# Substitutions in a minibinder against a Sulfitobacter DUF6880 family protein

Target, a DUF6880 family protein from Sulfitobacter: MSKKTLNTANLAALGAERLAELLIEVSTGSADMKRRLRLELSHNLGPAELARDVRKRLVTIRRAKSYVGWRKRTALIKDLRTQSAMIIDKIAPDAPADAFDLLWEFLALAPSVMDRVDDSKGDVGAVFADALAEIGQIAARAPLDPIALAERTWEAVQGNTDGAFDGIITRMAPSLGDRGARTSEGADPKL

Starting binder: SSSEELQQFKKFLMKHMKKYKKLKKELEKSGSKKKKKKIKRKLKIQEEFIRVLMEVIKRMEKELQ

The predicted pose of the binder on its target:
């Protein structure tokens, strides 16, 4: 393999100080690249600092009103996936309660985000579906208040216009204390 | 306290049982096939939530004995 090939091994051989200089140079003039680097620095400071920065970005995304044209749709998807990956992979291991709140707020972005984009191909919806698939295991690791969780779950069901909270009752049942709620199909309890 | 949580869950269950009864009455009165399908979907969701609440209350009562 050529030592000029753009890969992890060849870049790592440049050394940390040279890589930092290059990252500053290539991120100049790009708010997206600078934001991504700042998230990495926040992660290095710990899950609480990272959580603060992620929450700030979620608020910014929620408040945005301009339509996202096809040229900017890829950048939106990348930003959303960066935020969900930080919550799931970087915050949840050490701060699962914070990760749970953030991931819930992430899913709640769906109505405002979907109003701003043509998602006929389903690429934006898939971002929310992938995040939803992870929320149950994060909830299982978090010390959640059961009554607050029950109220929050019901609210999400009522506001689930875009499918971001599909199946949330089943996903939260173990954290509410009913691991068998969905699997008791042959014996329907009377109300 | 655990006793206060239990009472909050019981109150929450009662609220949802009332919602369920109201939806059942709406289904019986509905003449539209489209309306009936929508109400049946709401009933199924309400039934699932009520069942989960009942299981939580049962466990909390057992733990408080």
């Amino acid at each position: 393999m050529s030592k000029k090939t753009l890969n992890t091994a060849n870049l790592a051989a440049l050394g940390a100080e040279r890589l930092a200089e290059l990252l500053i140079e290539v991120s100049t003039g790009s708010a997206d690249m600078k934001r991504r680097l700042r998230l990495e620095l926040s992660h290095n400071l710990g899950p609480a600092e990272l959580a603060r920065d992620v929450r700030k970005r979620l608020v910014t995304i929620r408040r945005a009103k301009s339509y996202v044209g096809w040229r900017k749709r890829t950048a939106l998807i990348k930003d959303l996936r960066t935020q969900s990956a930080m919550i799931i992979d970087k915050i949840a291991p050490d701060a699962p309660a914070d990760a749970f709140d953030l991931l819930w707020e992430f899913l709640a972005l769906a109505p405002s985000v979907m109003d701003r984009v043509d998602d006929s191909k389903g690429d934006v919806g898939a971002v929310f579906a992938d995040a939803l698939a992870e929320i149950g295991q994060i909830a299982a690791r978090a010390p959640l208040d059961p009554i607050a969780l029950a109220e929050r779950t019901w609210e999400a069901v009522q506001g689930n216009t875009d499918g971001a909270f599909d199946g949330i009752i089943t996903r939260m049942a173990p954290s509410l204390g009913d691991r068998g709620a969905r699997t008791s199909e042959g014996a329907d309890p009377k109300l | 306290s655990s006793s206060e949580e239990l009472q909050q869950f019981k109150k929450f269950l009662m609220k949802h049982m009332k919602k369920y009864k109201k939806l059942k009455k709406e289904l019986e009165k509905s003449g539209s096939k489209k309306k009936k399908k929508k109400i049946k979907r709401k009933l199924k969701i309400q039934e699932e939530f009520i069942r989960v609440l009942m299981e939580v209350i049962k466990r909390m009562e057992k733990e408080l004995q």

All structures and outcomes here are computed predictions, not measurements.

## Trial 1

Gln8 to Met with Phe49 to Met moves predicted binding downward. In the binder's first helix, Met8 rests on target Ile147 just as glutamine did. In the second helix, Phe49 lay against target Ala150, Trp154 and Ile169, whereas Met49 keeps only Ile169. The pose shifts, bringing binder Ile45 against target Val157. Losing the broad ring is the likelier cause, though neither substitution is tested alone.

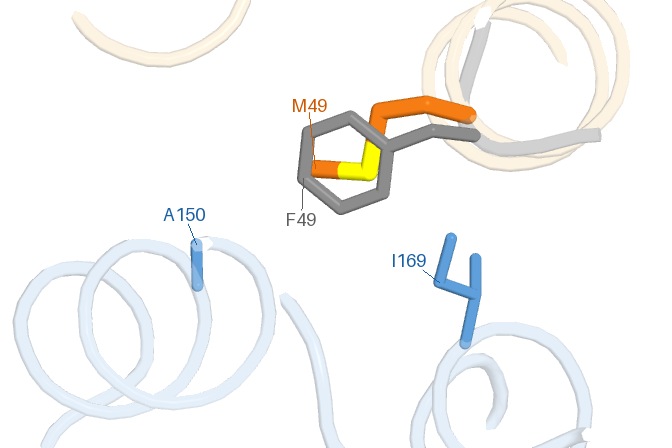
Phe49 to Met near target Ala150 and Ile169, with the old side chain gray, the new one orange and target residues blue. These views use one predicted model apiece and draw its polar contacts as dashes; only those that persist from model to model count as bonds in the text.

## Trial 2

Phe9 to Ile is predicted to underperform the parent sequence by a wide margin. The first-helix phenylalanine covered target Pro146, Ile147 and Ala150, but isoleucine finds no lasting contact, and binder Glu5 now meets Ile147. Hydrophobicity alone seems insufficient: the side chain must also reach this patch.

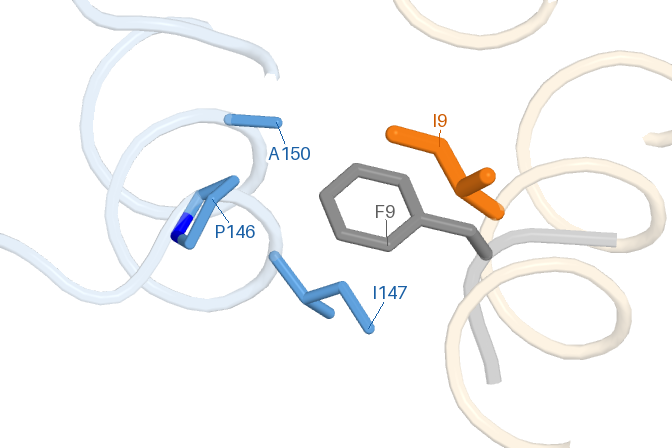
Phe9 to Ile, with target Pro146, Ile147 and Ala150.

## Trial 3

When Phe49 to Asp is introduced, predicted binding declines sharply. No reliable bound arrangement emerges. A short, charged carboxylate is costly to strip of water and probably cannot replace a ring among the target's nonpolar Ala150, Trp154 and Ile169.

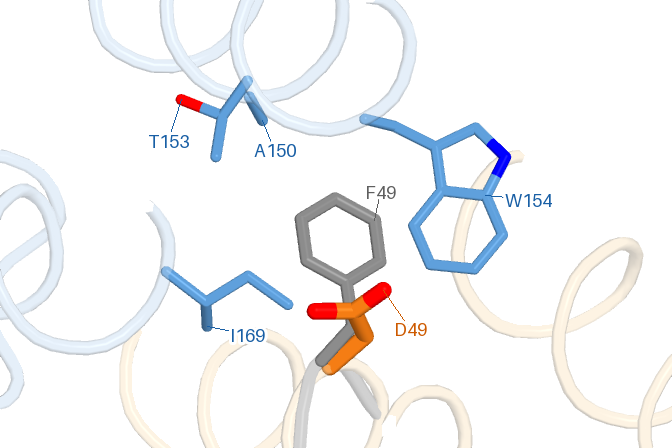
Phe49 to Asp, overlaid on the parent pose beside target Ala150, Thr153, Trp154 and Ile169.

## Trial 4

Versus the parent sequence, Phe9 to Leu with Glu55 to Lys is expected to bind far worse. The pose moves, and Leu9 holds target Ile147 but gives up Pro146 and Ala150. Binder position 55, in the second helix, stays clear of the target with either charge. Incomplete coverage by leucine is therefore the more plausible explanation.

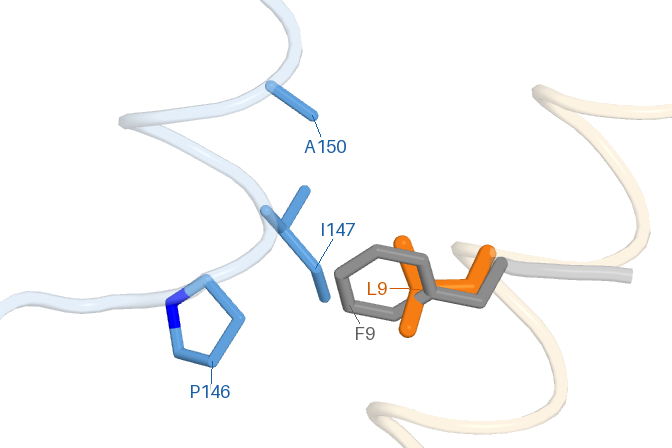
Phe9 to Leu, with target Pro146, Ile147 and Ala150.

## Trial 5

Phe9 to Val with His16 to Gly sends predicted binding steeply downward. The binder's placement becomes uncertain. Valine shortens the side chain facing target Pro146, Ile147 and Ala150, while glycine removes the one resting on target Trp154 and may loosen the first helix. Either could contribute.

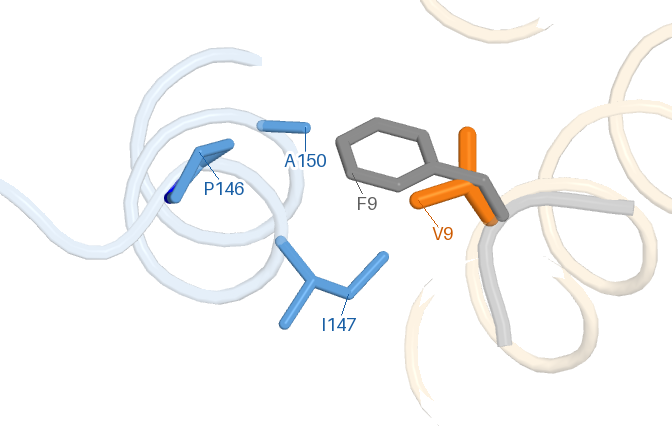
Phe9 to Val, overlaid on the parent pose beside target Pro146, Ile147 and Ala150.

## Trial 6

The pair Phe12 to Lys and Val56 to Trp falls far short of the parent sequence in predicted binding. No dependable pose is found. In the first helix, lysine replaces a ring that spanned target Ile147, Ala150 and Glu151. In the second, bulky tryptophan replaces a valine against target Leu176. Lost nonpolar contact and crowding are both plausible.

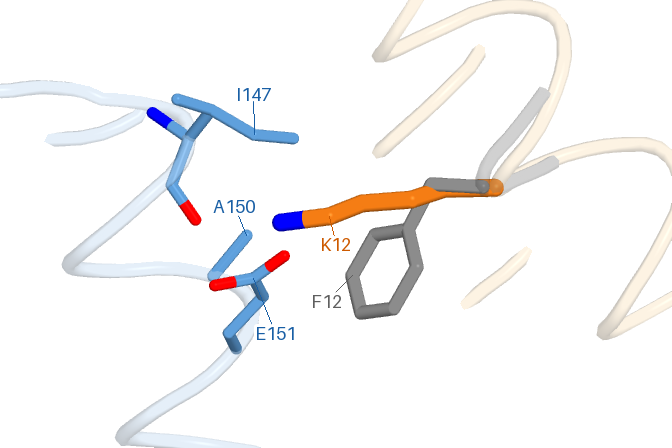
Phe12 to Lys, overlaid on the parent pose beside target Ile147, Ala150 and Glu151.

## Trial 7

With Phe49 to Tyr and Val52 to Pro, predicted binding declines greatly. The complex cannot be modelled with confidence. Tyrosine brings a hydroxyl into a largely nonpolar site. Proline replaces a valine touching target Ala173 and Leu176 and, lacking a backbone NH, may disrupt the binder's second helix. Their effects cannot be separated.

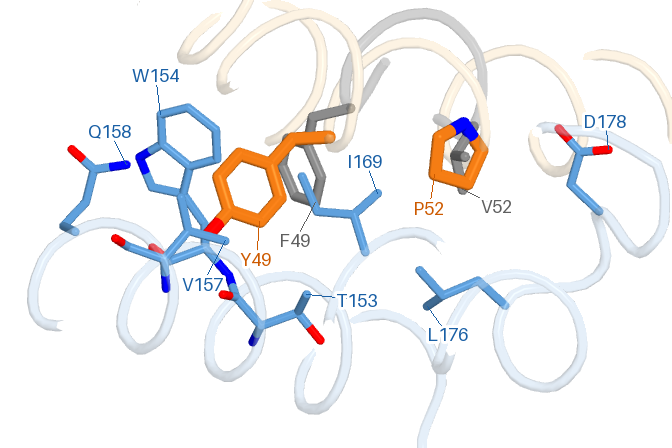
Phe49 to Tyr and Val52 to Pro, overlaid on the parent pose near target Thr153, Trp154, Ile169 and Leu176.

## Trial 8

Versus the parent sequence, Glu5 to Asn with Tyr20 to Val is expected to bind about equally well. Early in the first helix, Asn5 removes a negative charge near target Asp145 and grazes Pro146, Ile147 and Asp178. Binder position 20 makes no persistent contact before or after. The pose shifts, and binder Arg59 gains a hydrogen bond to the backbone of target Ala173. With no net benefit, the starting binder remains the parent sequence.

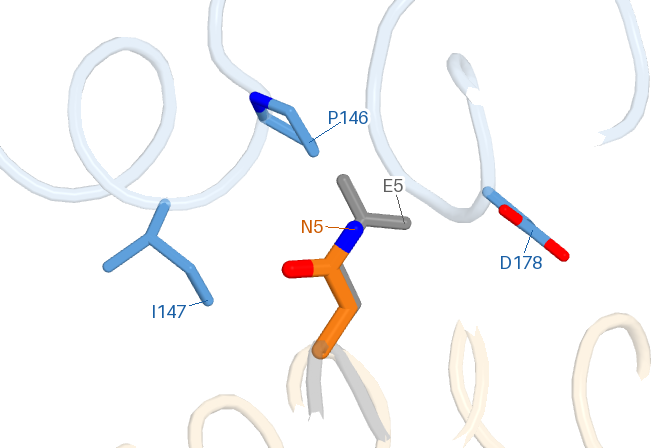
Glu5 to Asn, with target Pro146, Ile147 and Asp178.

## Trial 9

Phe9 to Val, on its own, lowers predicted binding dramatically. The binder again has no trustworthy pose, so this substitution suffices for a loss like that in trial 5, and the effect of Gly16 remains unknown. Valine is probably too short to cover target Pro146, Ile147 and Ala150.

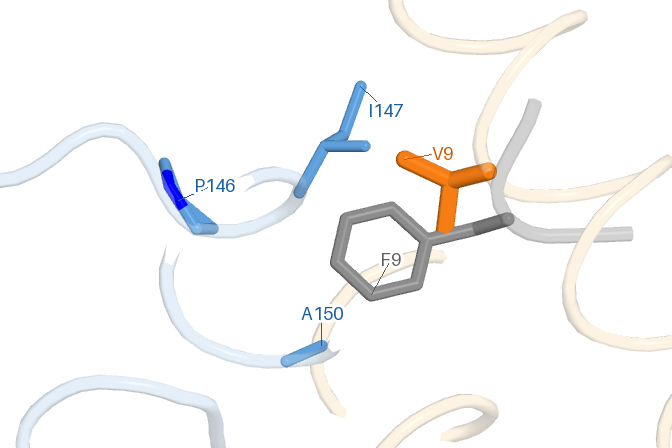
Phe9 to Val, with target Pro146, Ile147 and Ala150.

## Trial 10

Phe12 to Arg is predicted to trail the parent sequence by a long way. Arginine lies against target Glu151 and forms a salt bridge with it, but abandons Ile147 and Ala150. The pose changes, with binder Ile45 reaching target Val157. An exposed ion pair apparently cannot repay the lost nonpolar packing.

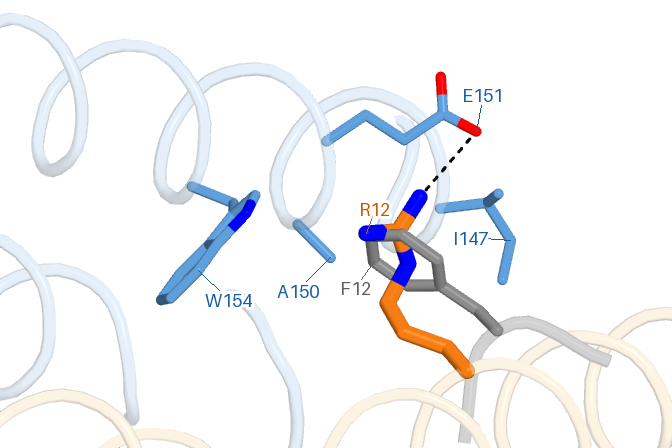
Phe12 to Arg, with target Ile147, Ala150, Glu151 and Trp154.

## Trial 11

When Phe12 to His is introduced, predicted binding declines, though less than with arginine. Histidine also keeps only target Glu151, and the shifted pose again puts binder Ile45 on target Val157. A smaller, more polar ring seems a poor partner for target Ile147 and Ala150.

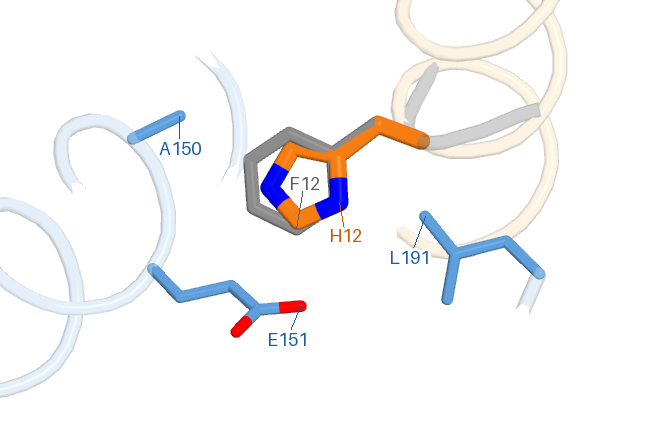
Phe12 to His, with target Ala150, Glu151 and Leu191.

## Trial 12

Versus the parent sequence, His16 to Gln is expected to bind better. Both side chains reach from the first helix to target Trp154, so the contacts do not explain the gain. Flexible glutamine may simply settle more comfortably against the indole ring. This variant becomes the parent sequence. In its model, binder Phe49 also touches target Thr153, binder Val56 touches Gly177, and binder Phe9 sits mainly on Pro146 and Ile147.

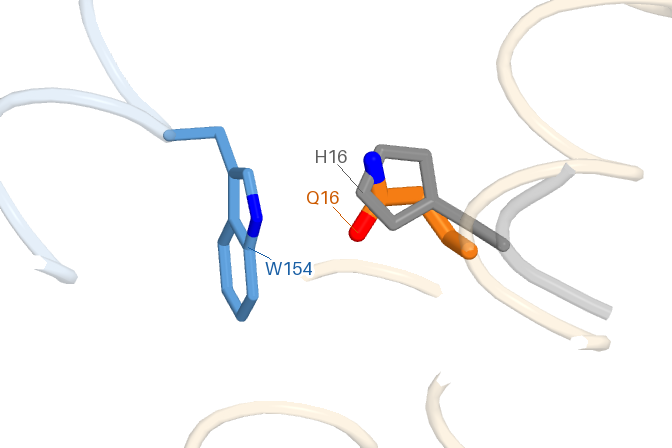
His16 to Gln, with target Trp154.

## Trial 13

Phe9 to Met with Gln46 to Asn leaves predicted binding about level. Met9 preserves the contacts with target Pro146 and Ile147, and second-helix Asn46 stays on target Trp154. Elsewhere, binder Glu5 forms a salt bridge with target Arg179 and Ile45 meets Val157, while binder Phe12 loses target Ile147 and Val56 loses Gly177. Long, flexible methionine may supply the reach that isoleucine, leucine and valine lacked. Neither substitution is kept.

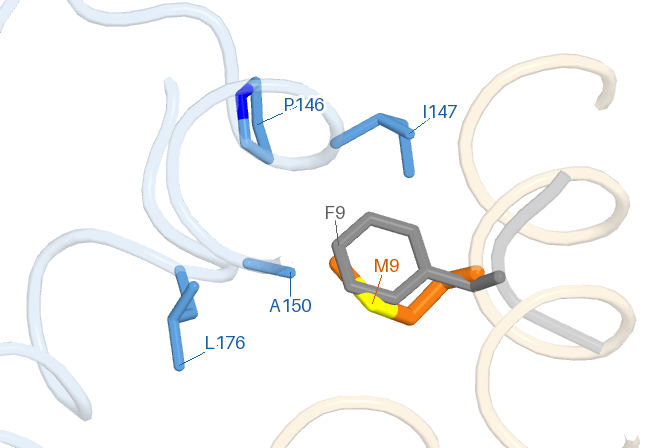
Phe9 to Met, with target Pro146, Ile147, Ala150 and Leu176.

## Trial 14

The pair Phe49 to Tyr and Met60 to Glu is predicted to underperform the parent sequence severely. Tyr49 stays against target Thr153, Trp154 and Ile169, but trades packing on Ala150 for a hydrogen bond to its backbone. In the second helix, Glu60 touches target Gly177, where methionine had no stable contact, and binder Phe12 loses target Ile147. Burying the hydroxyl may be costly, but the new charge could also be responsible.

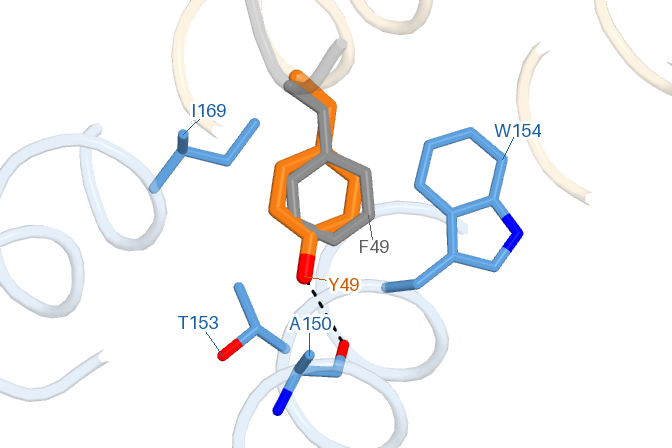
Phe49 to Tyr, with target Ala150, Thr153, Trp154 and Ile169.

## Trial 15

When Val56 to His is introduced, predicted binding declines steeply. Histidine retains valine's contacts with the target loop at Leu176 and Gly177 and adds a hydrogen bond to the Leu176 backbone. The contacts alone do not explain the drop, but a larger, polar side chain may fit poorly so close to this loop.

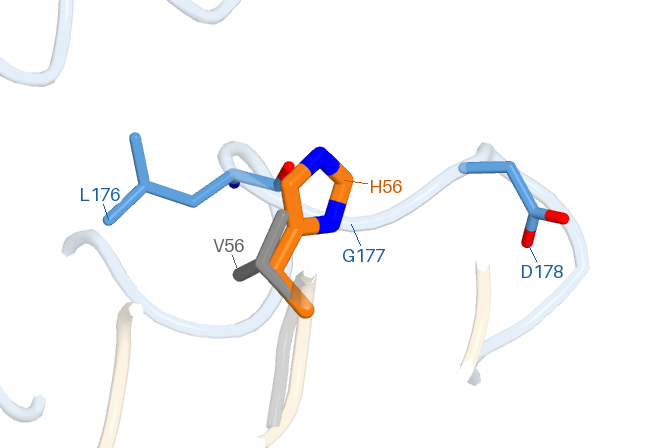
Val56 to His, with target Leu176, Gly177 and Asp178.

## Trial 16

Versus the parent sequence, Glu5 to Asp with Gln46 to Thr is expected to bind worse. Glu5 sat near the like-charged target Asp145, whereas Asp5 forms a salt bridge with target Arg179. Thr46 remains on target Trp154. Binder Phe9 gains target Ala150 and Gly177, and Ile45 gains Val157, but binder Phe12 loses target Ile147 and Val56 loses Gly177. These mixed changes point to no clear cause.

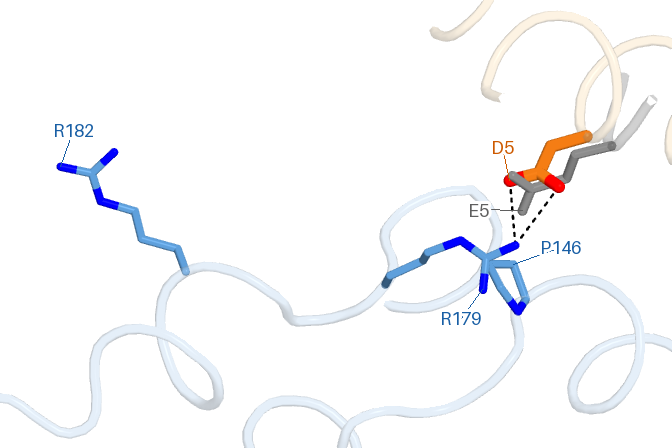
Glu5 to Asp, with target Pro146, Arg179 and Arg182.

## Trial 17

Ser2 to Leu with Val56 to Ala moves predicted binding upward. At the start of the first helix, Leu2 brushes target Arg179, where serine made no lasting contact. Ala56 rests more lightly than valine on target Leu176 and Gly177, and binder Glu5 gains a salt bridge with Arg179. Small, helix-favoring alanine may let the binder settle against the loop, though neither substitution can be credited alone. Both are kept.

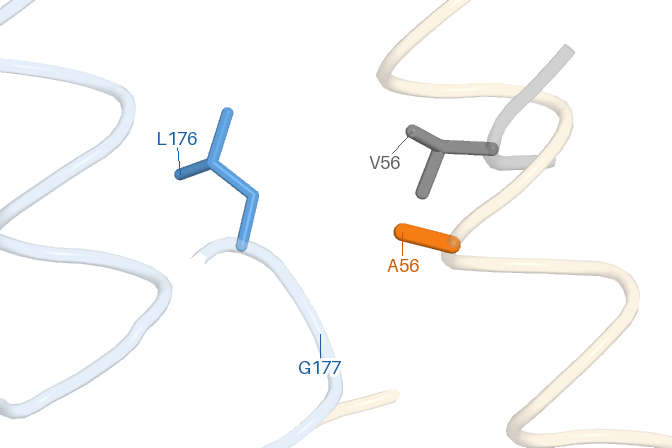
Val56 to Ala, with target Leu176 and Gly177.

## What the target wants from a binder

The best design carries Ser2 to Leu, His16 to Gln and Val56 to Ala. It is predicted to bind far better than the starting binder, with a confidently modelled interface.

Final binder: SLSEELQQFKKFLMKQMKKYKKLKKELEKSGSKKKKKKIKRKLKIQEEFIRVLMEAIKRMEKELQ

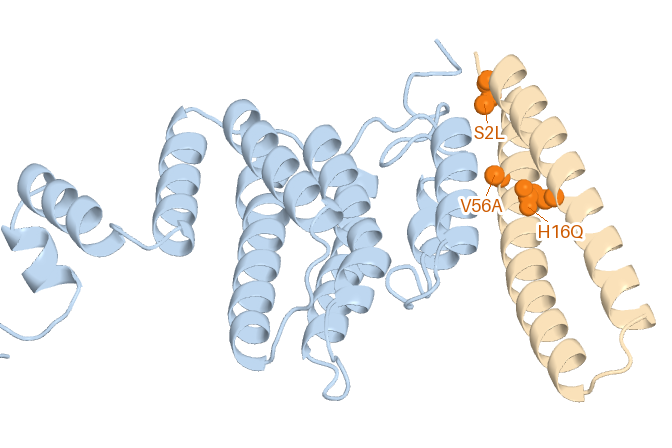
The final complex, with the target pale blue, the binder pale orange and the substituted side chains as orange spheres.

The predictions favor large hydrophobic side chains at binder positions 9, 12 and 49. Phe9 covers target Pro146, Ile147 and Ala150, and methionine is the only replacement tolerated, in a paired trial. Phe12 spans target Ile147, Ala150 and Glu151, while Phe49 lies against Ala150, Thr153, Trp154 and Ile169.

Around this core, the predictions favor glutamine over histidine at binder position 16, beside target Trp154, and a small nonpolar residue at 56. Binder Gln8 on target Ile147, Gln46 on Trp154, Val52 on Ile169, Ala173 and Leu176, and Glu48 hydrogen-bonded to Thr170 complete the surface, although none is varied alone. Binder Glu5 pairs with target Arg179 but remains near the like-charged Asp145, as binder Glu63 does near target Glu185.

The predictions disfavor branched aliphatic residues at binder position 9, polar or charged ones at 12 and 49, bulk at 56 and, tentatively, proline at 52. A new salt bridge or hydrogen bond is no guarantee of better predicted binding, especially when it comes at the expense of nonpolar packing.